# Designing an antibody against a Turicibacter PTS sugar transporter

Target, possibly a single domain of the transporter: MRMYQIKFHSIEDVKAFVNIANHYGYEIQLQRDAYQVDAKSILGVLSLGIGVPMTVLAYTLNASALKRELTSYLI

Starting antibody Fv: VH: EVQLLESGGGLVQPGGSLRLSCAASGFTFRHADMSWVRQAPGKGLELVSDINSKDDDYATYYSDSVKDRFTISRDDSKNTLYLQMNSLRAEDTAVYYCTVTDDDDDVYWGQGTLVTVSS VL: DIQLTQSPSSLSASVGDRVTITCRASQSSKYKMGNALHWYQQKPGKAPKLLIYRASNLESGVPSRFSGSGSGTDFTLTISSLQPEDFATYYCQHFLEQPYTFGGGTKVEIK

A model of the two together, with the target as the first chain:
């Protein structure tokens, strides 16, 4: 599994991120503290907030393509 | 077609050193994760070391059994994976496989190269 | 490190039998295992090959008699009707946290 630290600055960032996550067949989770939501669900991702560090959990061996699309959100 | 060809195996004395190579083709090497997996005679598979793609900053991981003795590296310009093995022990005797995971999550294996550590 | 326990370590079965192999993960991670597990087949004298990816997905070219199931800590590989070419050793591998360790293997022998 691959893990990346990300941060959103706006609702537009969240919408773009969810769209990116939906390009992939493997499970992608987004975690903040004890909360873990489906990264492919706009409502789930919004529930974690904006402007706070979060962890992307990509349930695959190789997430290189995903990481390339997440560049603008990486911290 | 993905192709992986290991080389550099052989007979070496305990405490010796050996360098394995894996020549790769048929995929975009810089986006691939690479690993060494070994299998002692009559035994199961053991992960030796991982090296991540360029996209994941070439991060490296080692099993506890080889940490500080083995060094994984890659040369993306030559499509080649390496394993430098130092301070070899009898328990390092195995067939060493090169493996690749592409960004579609397919896993491919080389044919293996035999390393024998014996006095 | 996550440990994978396969069972049985070996089995003998007749052609046409249904064969079930299990892989159990230790719960040493703060992350859920989910479907973070692959199955490999290794025939004698050959390198392993990927059989099932992400617990339940059949690799291209693998016969439909193979199936995988499970999530969390318990995973199962099933061969619905064993064929002579299925004589091999089967390994699970997790990909939750590095190092991505393997199970001890299950040797399947045809009677």
């Amino acid at each position: 599994m691959r893990m990346y630290q990300i941060k959103f600055h706006s609702i537009e960032d969240v919408k773009a991120f969810v769209n990116i996550a939906n390009h992939y067949g493997y499970e992608i989770q987004l975690q903040r503290d004890a909360y873990q939501v489906d990264a492919k669900s706009i409502l789930g991702v919004l529930s974690l907030g904006i402007g706070v560090p979060m962890t992307v959990l990509a349930y695959t061996l190789n997430a290189s393509a995903l990481k390339r699309e997440l560049t603008s959100y990486l911290i | 077609e993905v192709q992986l060809l290991e080389s550099g195996g052989g007979l070496v004395q305990p405490g010796g050193s050996l360098r394995l190579s894996c020549a790769a083709s048929g995929f975009t090497f810089r986006h691939a994760d690479m690993s060494w997996v070994r299998q002692a005679p009559g035994k199961g598979l053991e992960l030796v070391s991982d090296i991540n793609s360029k996209d994941d900053d070439y991060a490296t991981y080692y099993s506890d059994s080889v940490k500080d003795r083995f060094t994984i590296s890659r040369d993306d310009s030559k499509n080649t994976l390496y394993l430098q093995m130092n301070s070899l022990r009898a328990e390092d005797t195995a067939v060493y496989y090169c493996t690749v995971t592409d960004d579609d999550d397919d896993v491919y294996w080389g044919q293996g190269t035999l390393v024998t550590v014996s006095s | 490190d996550i440990q994978l326990t396969q069972s049985p370590s070996s089995l003998s079965a007749s052609v046409g039998d249904r064969v079930t192999i299990t892989c159990r993960a230790s719960q040493s991670s703060k992350y859920k295992m989910g479907n973070a597990l692959h199955w490999y087949q290794q025939k004698p004298g050959k390198a392993p090959k990927l059989l099932i990816y992400r617990a339940s997905n059949l690799e291209s070219g693998v016969p439909s008699r193979f199936s995988g199931s499970g999530s969390g800590t318990d995973f199962t590989l099933t061969i619905s009707s064993l064929q002579p070419e299925d004589f091999a050793t089967y390994y699970c591998q997790h990909f939750l946290e590095q190092p991505y360790t393997f199970g001890g293997g299950t040797k399947v022998e045809i009677k």

The site on the target includes the N-terminal residues Met1 to Tyr4, a loop carrying Tyr26, and a stretch from Tyr59 to Arg68 that runs from loop into helix. Numbering is sequential along each chain, with no antibody scheme applied.

Every structure and binding outcome here is computed, not measured. Each variant is compared with the baseline, the best design so far, and substitutions are carried forward only where stated.

## Is binding lost with lysine in place of light-chain Arg54?

Prediction: Yes, binding declines sharply. In CDR-L2, arginine packs against target Tyr26, whereas lysine only grazes it. Some heavy-chain contacts also disappear. Both side chains are positive, so arginine's flat guanidinium group may matter more than its charge.

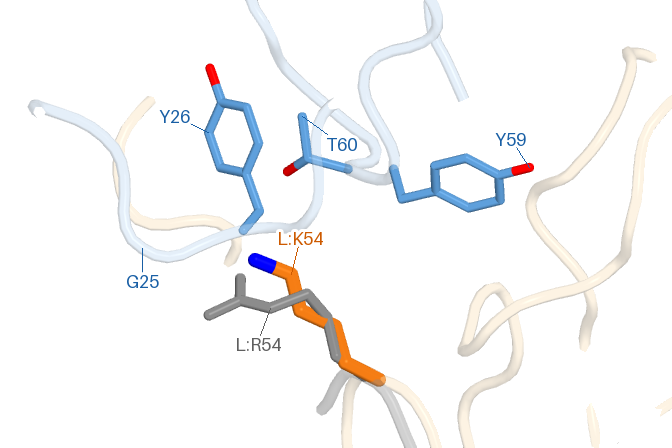
Lysine in place of light-chain Arg54 near target Tyr26 and Tyr59, with the old side chain gray, the new one orange and the target blue. The close-ups each come from a single predicted structure, whose polar contacts are dashed; the text counts only contacts that most of the models share.

## Does valine in place of light-chain Arg54 improve or worsen binding?

Prediction: It worsens it. Valine loses target Tyr26 and merely brushes Tyr59, probably for lack of reach. The contacts do not explain why lysine fares worse still.

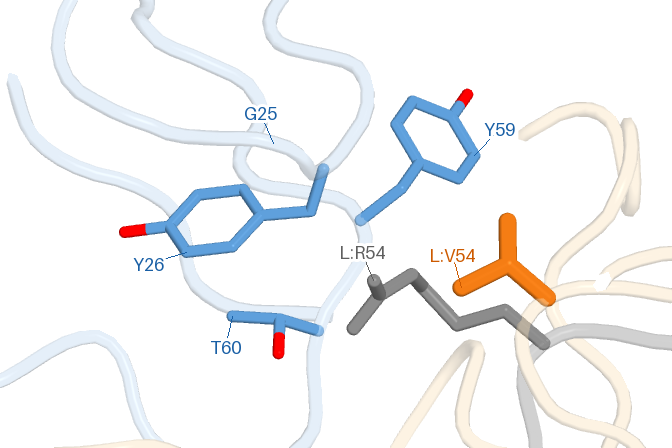
Valine in place of light-chain Arg54, with target Tyr26 and Tyr59.

## Any binding benefit from proline in place of heavy-chain Asp103?

Prediction: None. It is a liability. This CDR-H3 aspartate forms a salt bridge with target Arg68, while proline only skims Asn62. Losing the charge pair is a likely cause, though proline may also constrain the loop.

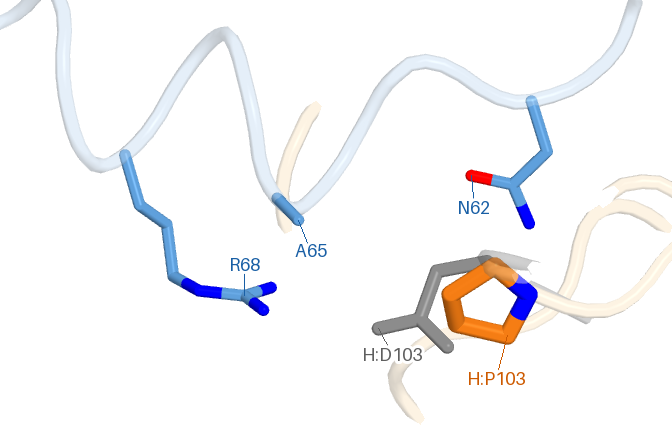
Proline in place of heavy-chain Asp103, with target Asn62 and Arg68.

## Are leucine in place of light-chain Phe95 and glutamate in place of light-chain Leu96 likely to harm binding?

Prediction: Yes, likely very harmful. In CDR-L3, Leu95 still touches target Thr60 and Leu61 but loses phenylalanine's packing on Tyr59. Glu96 exchanges packing on target Met1 for a backbone hydrogen bond. Reduced nonpolar contact may be responsible, but the two effects cannot be separated.

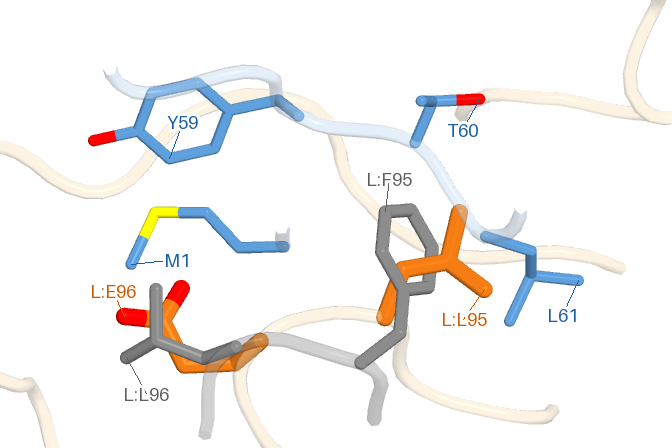
Leucine and glutamate in place of light-chain Phe95 and Leu96, with target Met1, Tyr59, Thr60 and Leu61.

## Is glutamate in place of heavy-chain Asp56 favourable or unfavourable?

Prediction: Neither; it looks neutral. The longer acid in CDR-H2 keeps the contacts with target Tyr4 and the salt bridge to Lys67, but loses the bridge to Arg2. That particular bridge appears dispensable.

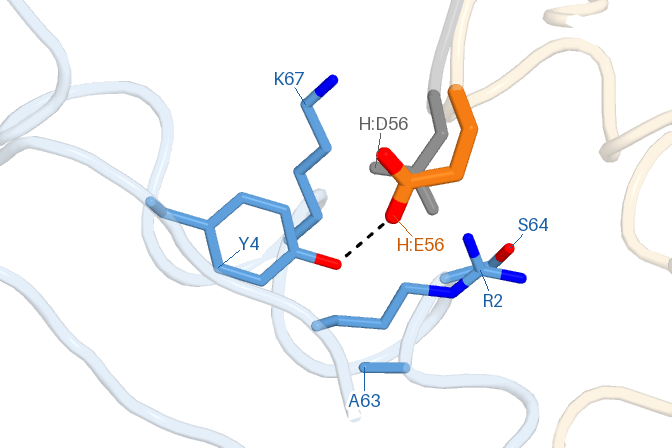
Glutamate in place of heavy-chain Asp56, with target Arg2, Tyr4 and Lys67.

## Is binding lost with valine in place of heavy-chain Thr101?

Prediction: No, it is gained. Both CDR-H3 residues pack against target Leu61 and Asn62 and hydrogen-bond to Asn62 through their backbone. Valine swaps a hydroxyl for a methyl group, which plausibly suits the neighbouring leucine. Heavy-chain Asp103 also gains a hydrogen bond to the target's Ala65 backbone. Val101 joins the baseline.

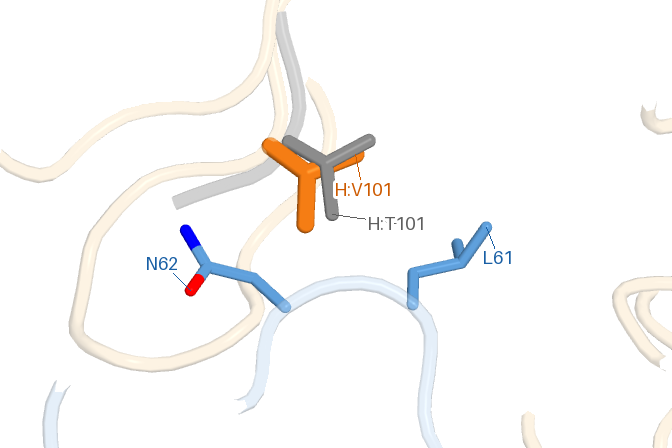
Valine in place of heavy-chain Thr101, with target Leu61 and Asn62.

## Do isoleucine in place of heavy-chain Asn52 and asparagine in place of heavy-chain Asp55 improve or worsen binding?

Prediction: They worsen it greatly. In CDR-H2, Ile52 packs against target Arg2 where asparagine made a hydrogen bond. Asn55 gives up aspartate's salt bridge to target Arg68 and its hydrogen bond to Ser64. Either change could leave this basic surface poorly partnered.

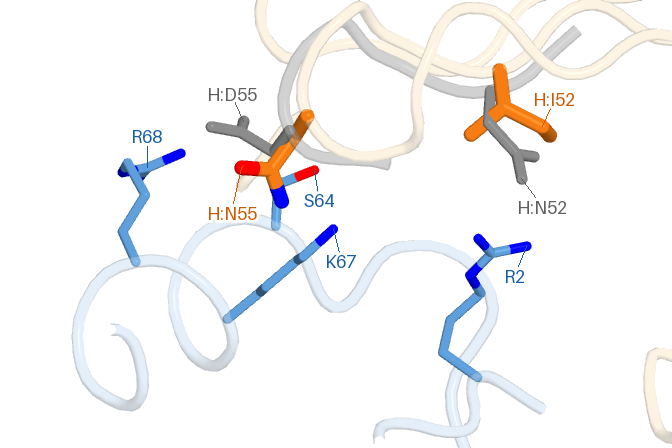
Isoleucine and asparagine in place of heavy-chain Asn52 and Asp55, with target Arg2, Ser64, Lys67 and Arg68.

## Any benefit from serine in place of heavy-chain Asp33 and leucine in place of light-chain Glu97?

Prediction: Yes, a binding benefit. Ser33 in CDR-H1 still packs on target Asn62 but gives up the salt bridge to Arg2. Leu97 in CDR-L3 lightly touches target Met3, where glutamate had no stable contact. Elsewhere, two hydrogen bonds to Arg2 vanish and heavy-chain Asp105 gains packing on target Tyr26. The contacts offer no clear explanation, and neither substitution is tested alone. Both enter the baseline.

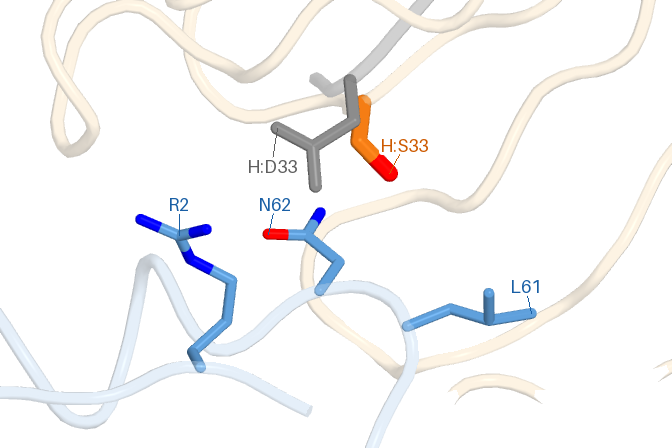
Serine in place of heavy-chain Asp33, with target Arg2, Leu61 and Asn62.

## Are glutamates in place of heavy-chain His31 and Asp56 likely to harm binding?

Prediction: No, likely neutral. In CDR-H1, Glu31 forms a salt bridge with target Arg68, replacing histidine's hydrogen bond and packing there. Glu56 keeps the bridge to target Arg2, loses the one to Lys67 and reaches Ala63. Some CDR-H3 contacts with target Asn62 disappear, so gains and losses may cancel.

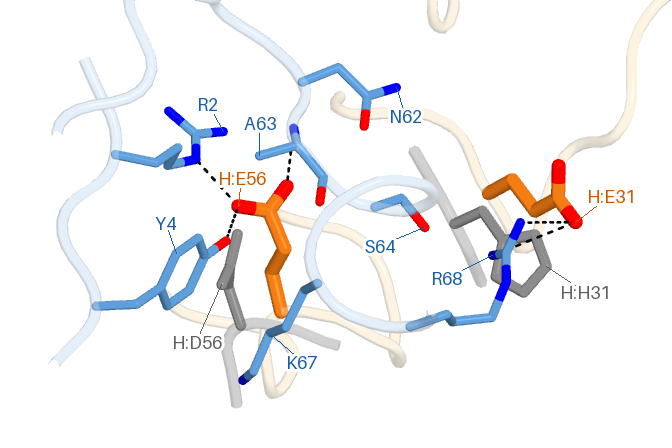
Glutamates in place of heavy-chain His31 and Asp56, with target Arg2, Ala63, Lys67 and Arg68.

## Are phenylalanine in place of heavy-chain Val101 and methionine in place of heavy-chain Asp105 favourable or unfavourable?

Prediction: Unfavourable. Phe101 retains target Leu61 but no longer packs on Asn62, and Met105 replaces a hydrogen bond to target Thr60 with packing. Between them, heavy-chain Asp102 and Asp103 lose their bonds to target Asn62, Ala65 and Arg68. The extra bulk may displace CDR-H3, though either substitution could be responsible.

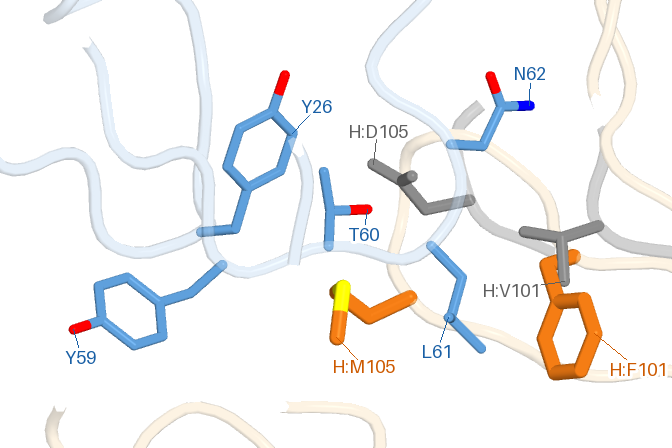
Phenylalanine and methionine in place of heavy-chain Val101 and Asp105, with target Tyr26, Thr60, Leu61 and Asn62.

## Is binding lost with aspartate in place of heavy-chain Ser33 and glycine in place of heavy-chain Ser53?

Prediction: Yes, binding declines. Asp33 restores the salt bridge to target Arg2, but Gly53 in CDR-H2 lacks the hydroxyl that bonded to target Ser64. Heavy-chain Asp57 also loses its bridge to target Lys67. The restored charge pair is evidently not enough, and may not help at all.

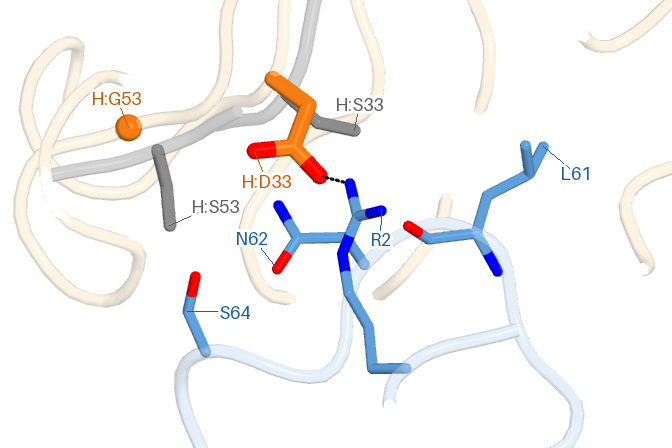
Aspartate and glycine in place of heavy-chain Ser33 and Ser53, with target Arg2, Asn62 and Ser64.

## Do valine in place of heavy-chain Ser33 and glutamine in place of light-chain Tyr100 improve or worsen binding?

Prediction: They worsen it. Val33 packs on target Asn62 as serine does. Gln100 in CDR-L3 stays against target Leu61 but loses tyrosine's hydrogen bond to the Met1 backbone. That loss is a plausible cause, although valine may contribute.

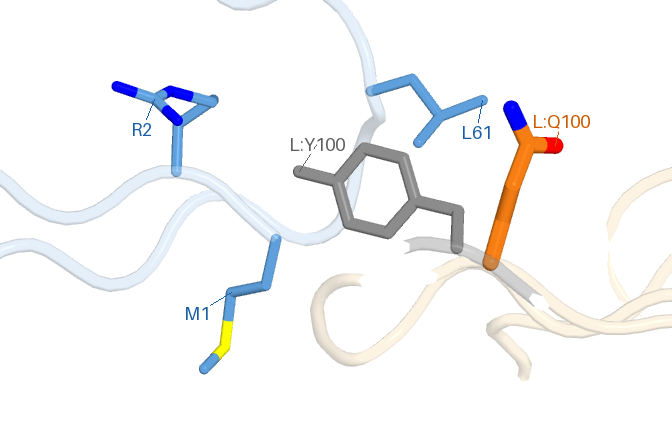
Glutamine in place of light-chain Tyr100, with target Met1, Arg2 and Leu61.

## Any benefit from aspartate in place of heavy-chain Asn52 and arginine in place of light-chain Gly34?

Prediction: Yes, binding benefits. Asn52 only grazes target Arg2 in this baseline, whereas Asp52 forms a salt bridge with it as heavy-chain Asp56 lets go. Arg34 makes no lasting target contact, but its CDR-L1 neighbours gain contacts with target Glu27, Gln36 and Tyr59. Better charge pairing, a resettled loop or both could explain the gain. Both substitutions join the baseline.

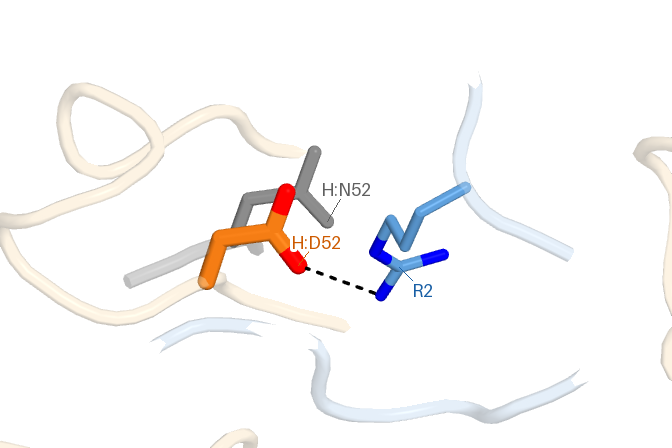
Aspartate in place of heavy-chain Asn52, with target Arg2.

## Is glycine in place of heavy-chain Asp104 likely to harm binding?

Prediction: No, likely neutral. Neither residue makes a stable target contact, which suggests that this CDR-H3 acid contributes little.

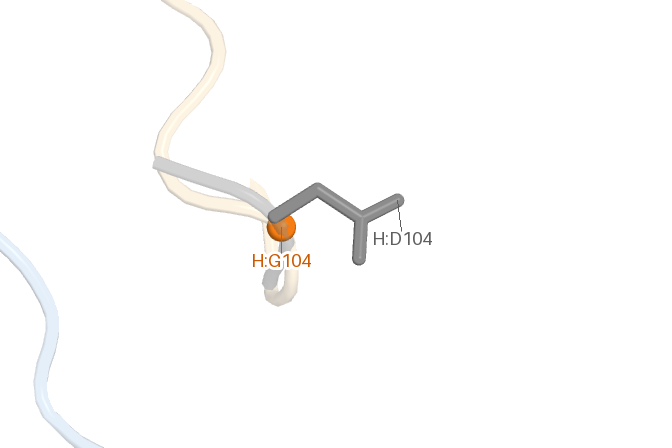
Glycine in place of heavy-chain Asp104, with no target residue close enough to draw.

## Are leucine in place of heavy-chain Met34 and glycine in place of heavy-chain Asp104 favourable or unfavourable?

Prediction: Neither; the pair looks neutral. Neither position engages the target before or after. Since Gly104 is neutral alone, the conservative CDR-H1 swap also seems tolerated, despite a lost hydrogen bond between light-chain Tyr100 and target Arg2.

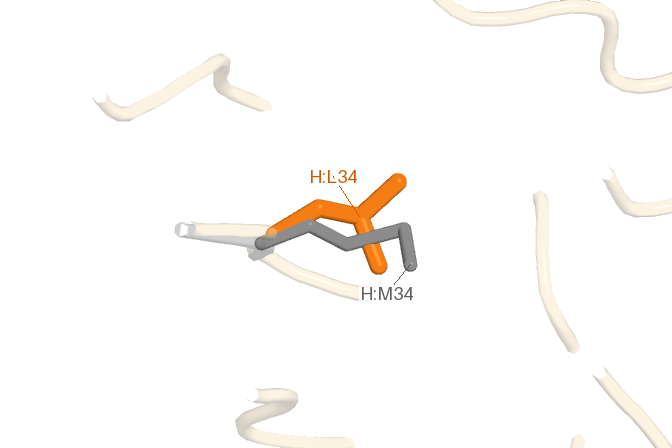
Leucine in place of heavy-chain Met34, with no target residue close enough to draw.

## The resulting design

The best design carries heavy-chain Ser33, Asp52 and Val101 with light-chain Arg34 and Leu97. It is predicted to bind far better than the start, and its interface is modelled with confidence.

Final sequence: VH: EVQLLESGGGLVQPGGSLRLSCAASGFTFRHASMSWVRQAPGKGLELVSDIDSKDDDYATYYSDSVKDRFTISRDDSKNTLYLQMNSLRAEDTAVYYCTVVDDDDDVYWGQGTLVTVSS VL: DIQLTQSPSSLSASVGDRVTITCRASQSSKYKMRNALHWYQQKPGKAPKLLIYRASNLESGVPSRFSGSGSGTDFTLTISSLQPEDFATYYCQHFLLQPYTFGGGTKVEIK

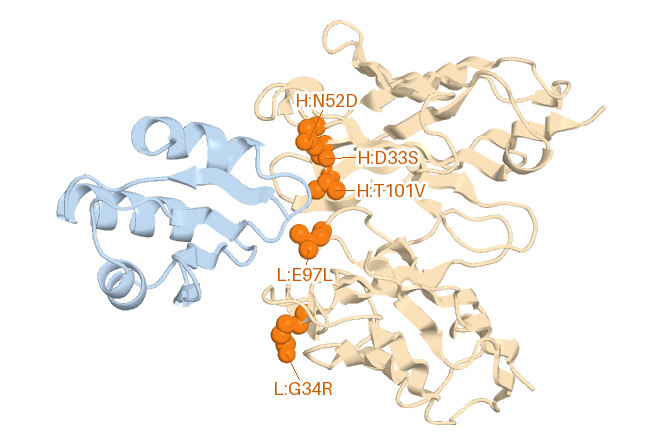
The final complex, with the target pale blue, the binder pale orange and the side chains that differ from the start as orange spheres.

## What this target wants

The predictions favour well-placed acids facing the target's Arg2, Lys67 and Arg68, supplied by heavy-chain Asp52, Asp55, Asp56 and Asp103. Glutamate is tolerated at position 56. Acid is not needed everywhere: the best design has serine at heavy-chain position 33, and position 104 accepts glycine.

Around target Leu61 and Asn62, they favour a compact nonpolar residue, heavy-chain Val101, with heavy-chain Ser53 offering a hydroxyl to nearby Ser64. Light-chain Tyr31, Phe95, Leu96 and Tyr100 provide aromatic and nonpolar cover for the target's Met1, Met3 and Tyr59 to Leu61, while target Tyr26 prefers arginine at light-chain position 54.

The predictions argue against lysine or valine at light-chain position 54 and proline at heavy-chain position 103. On evidence from paired substitutions only, they also discourage adding bulk to CDR-H3, removing polar partners from CDR-H2 and replacing the aromatic residues of CDR-L3.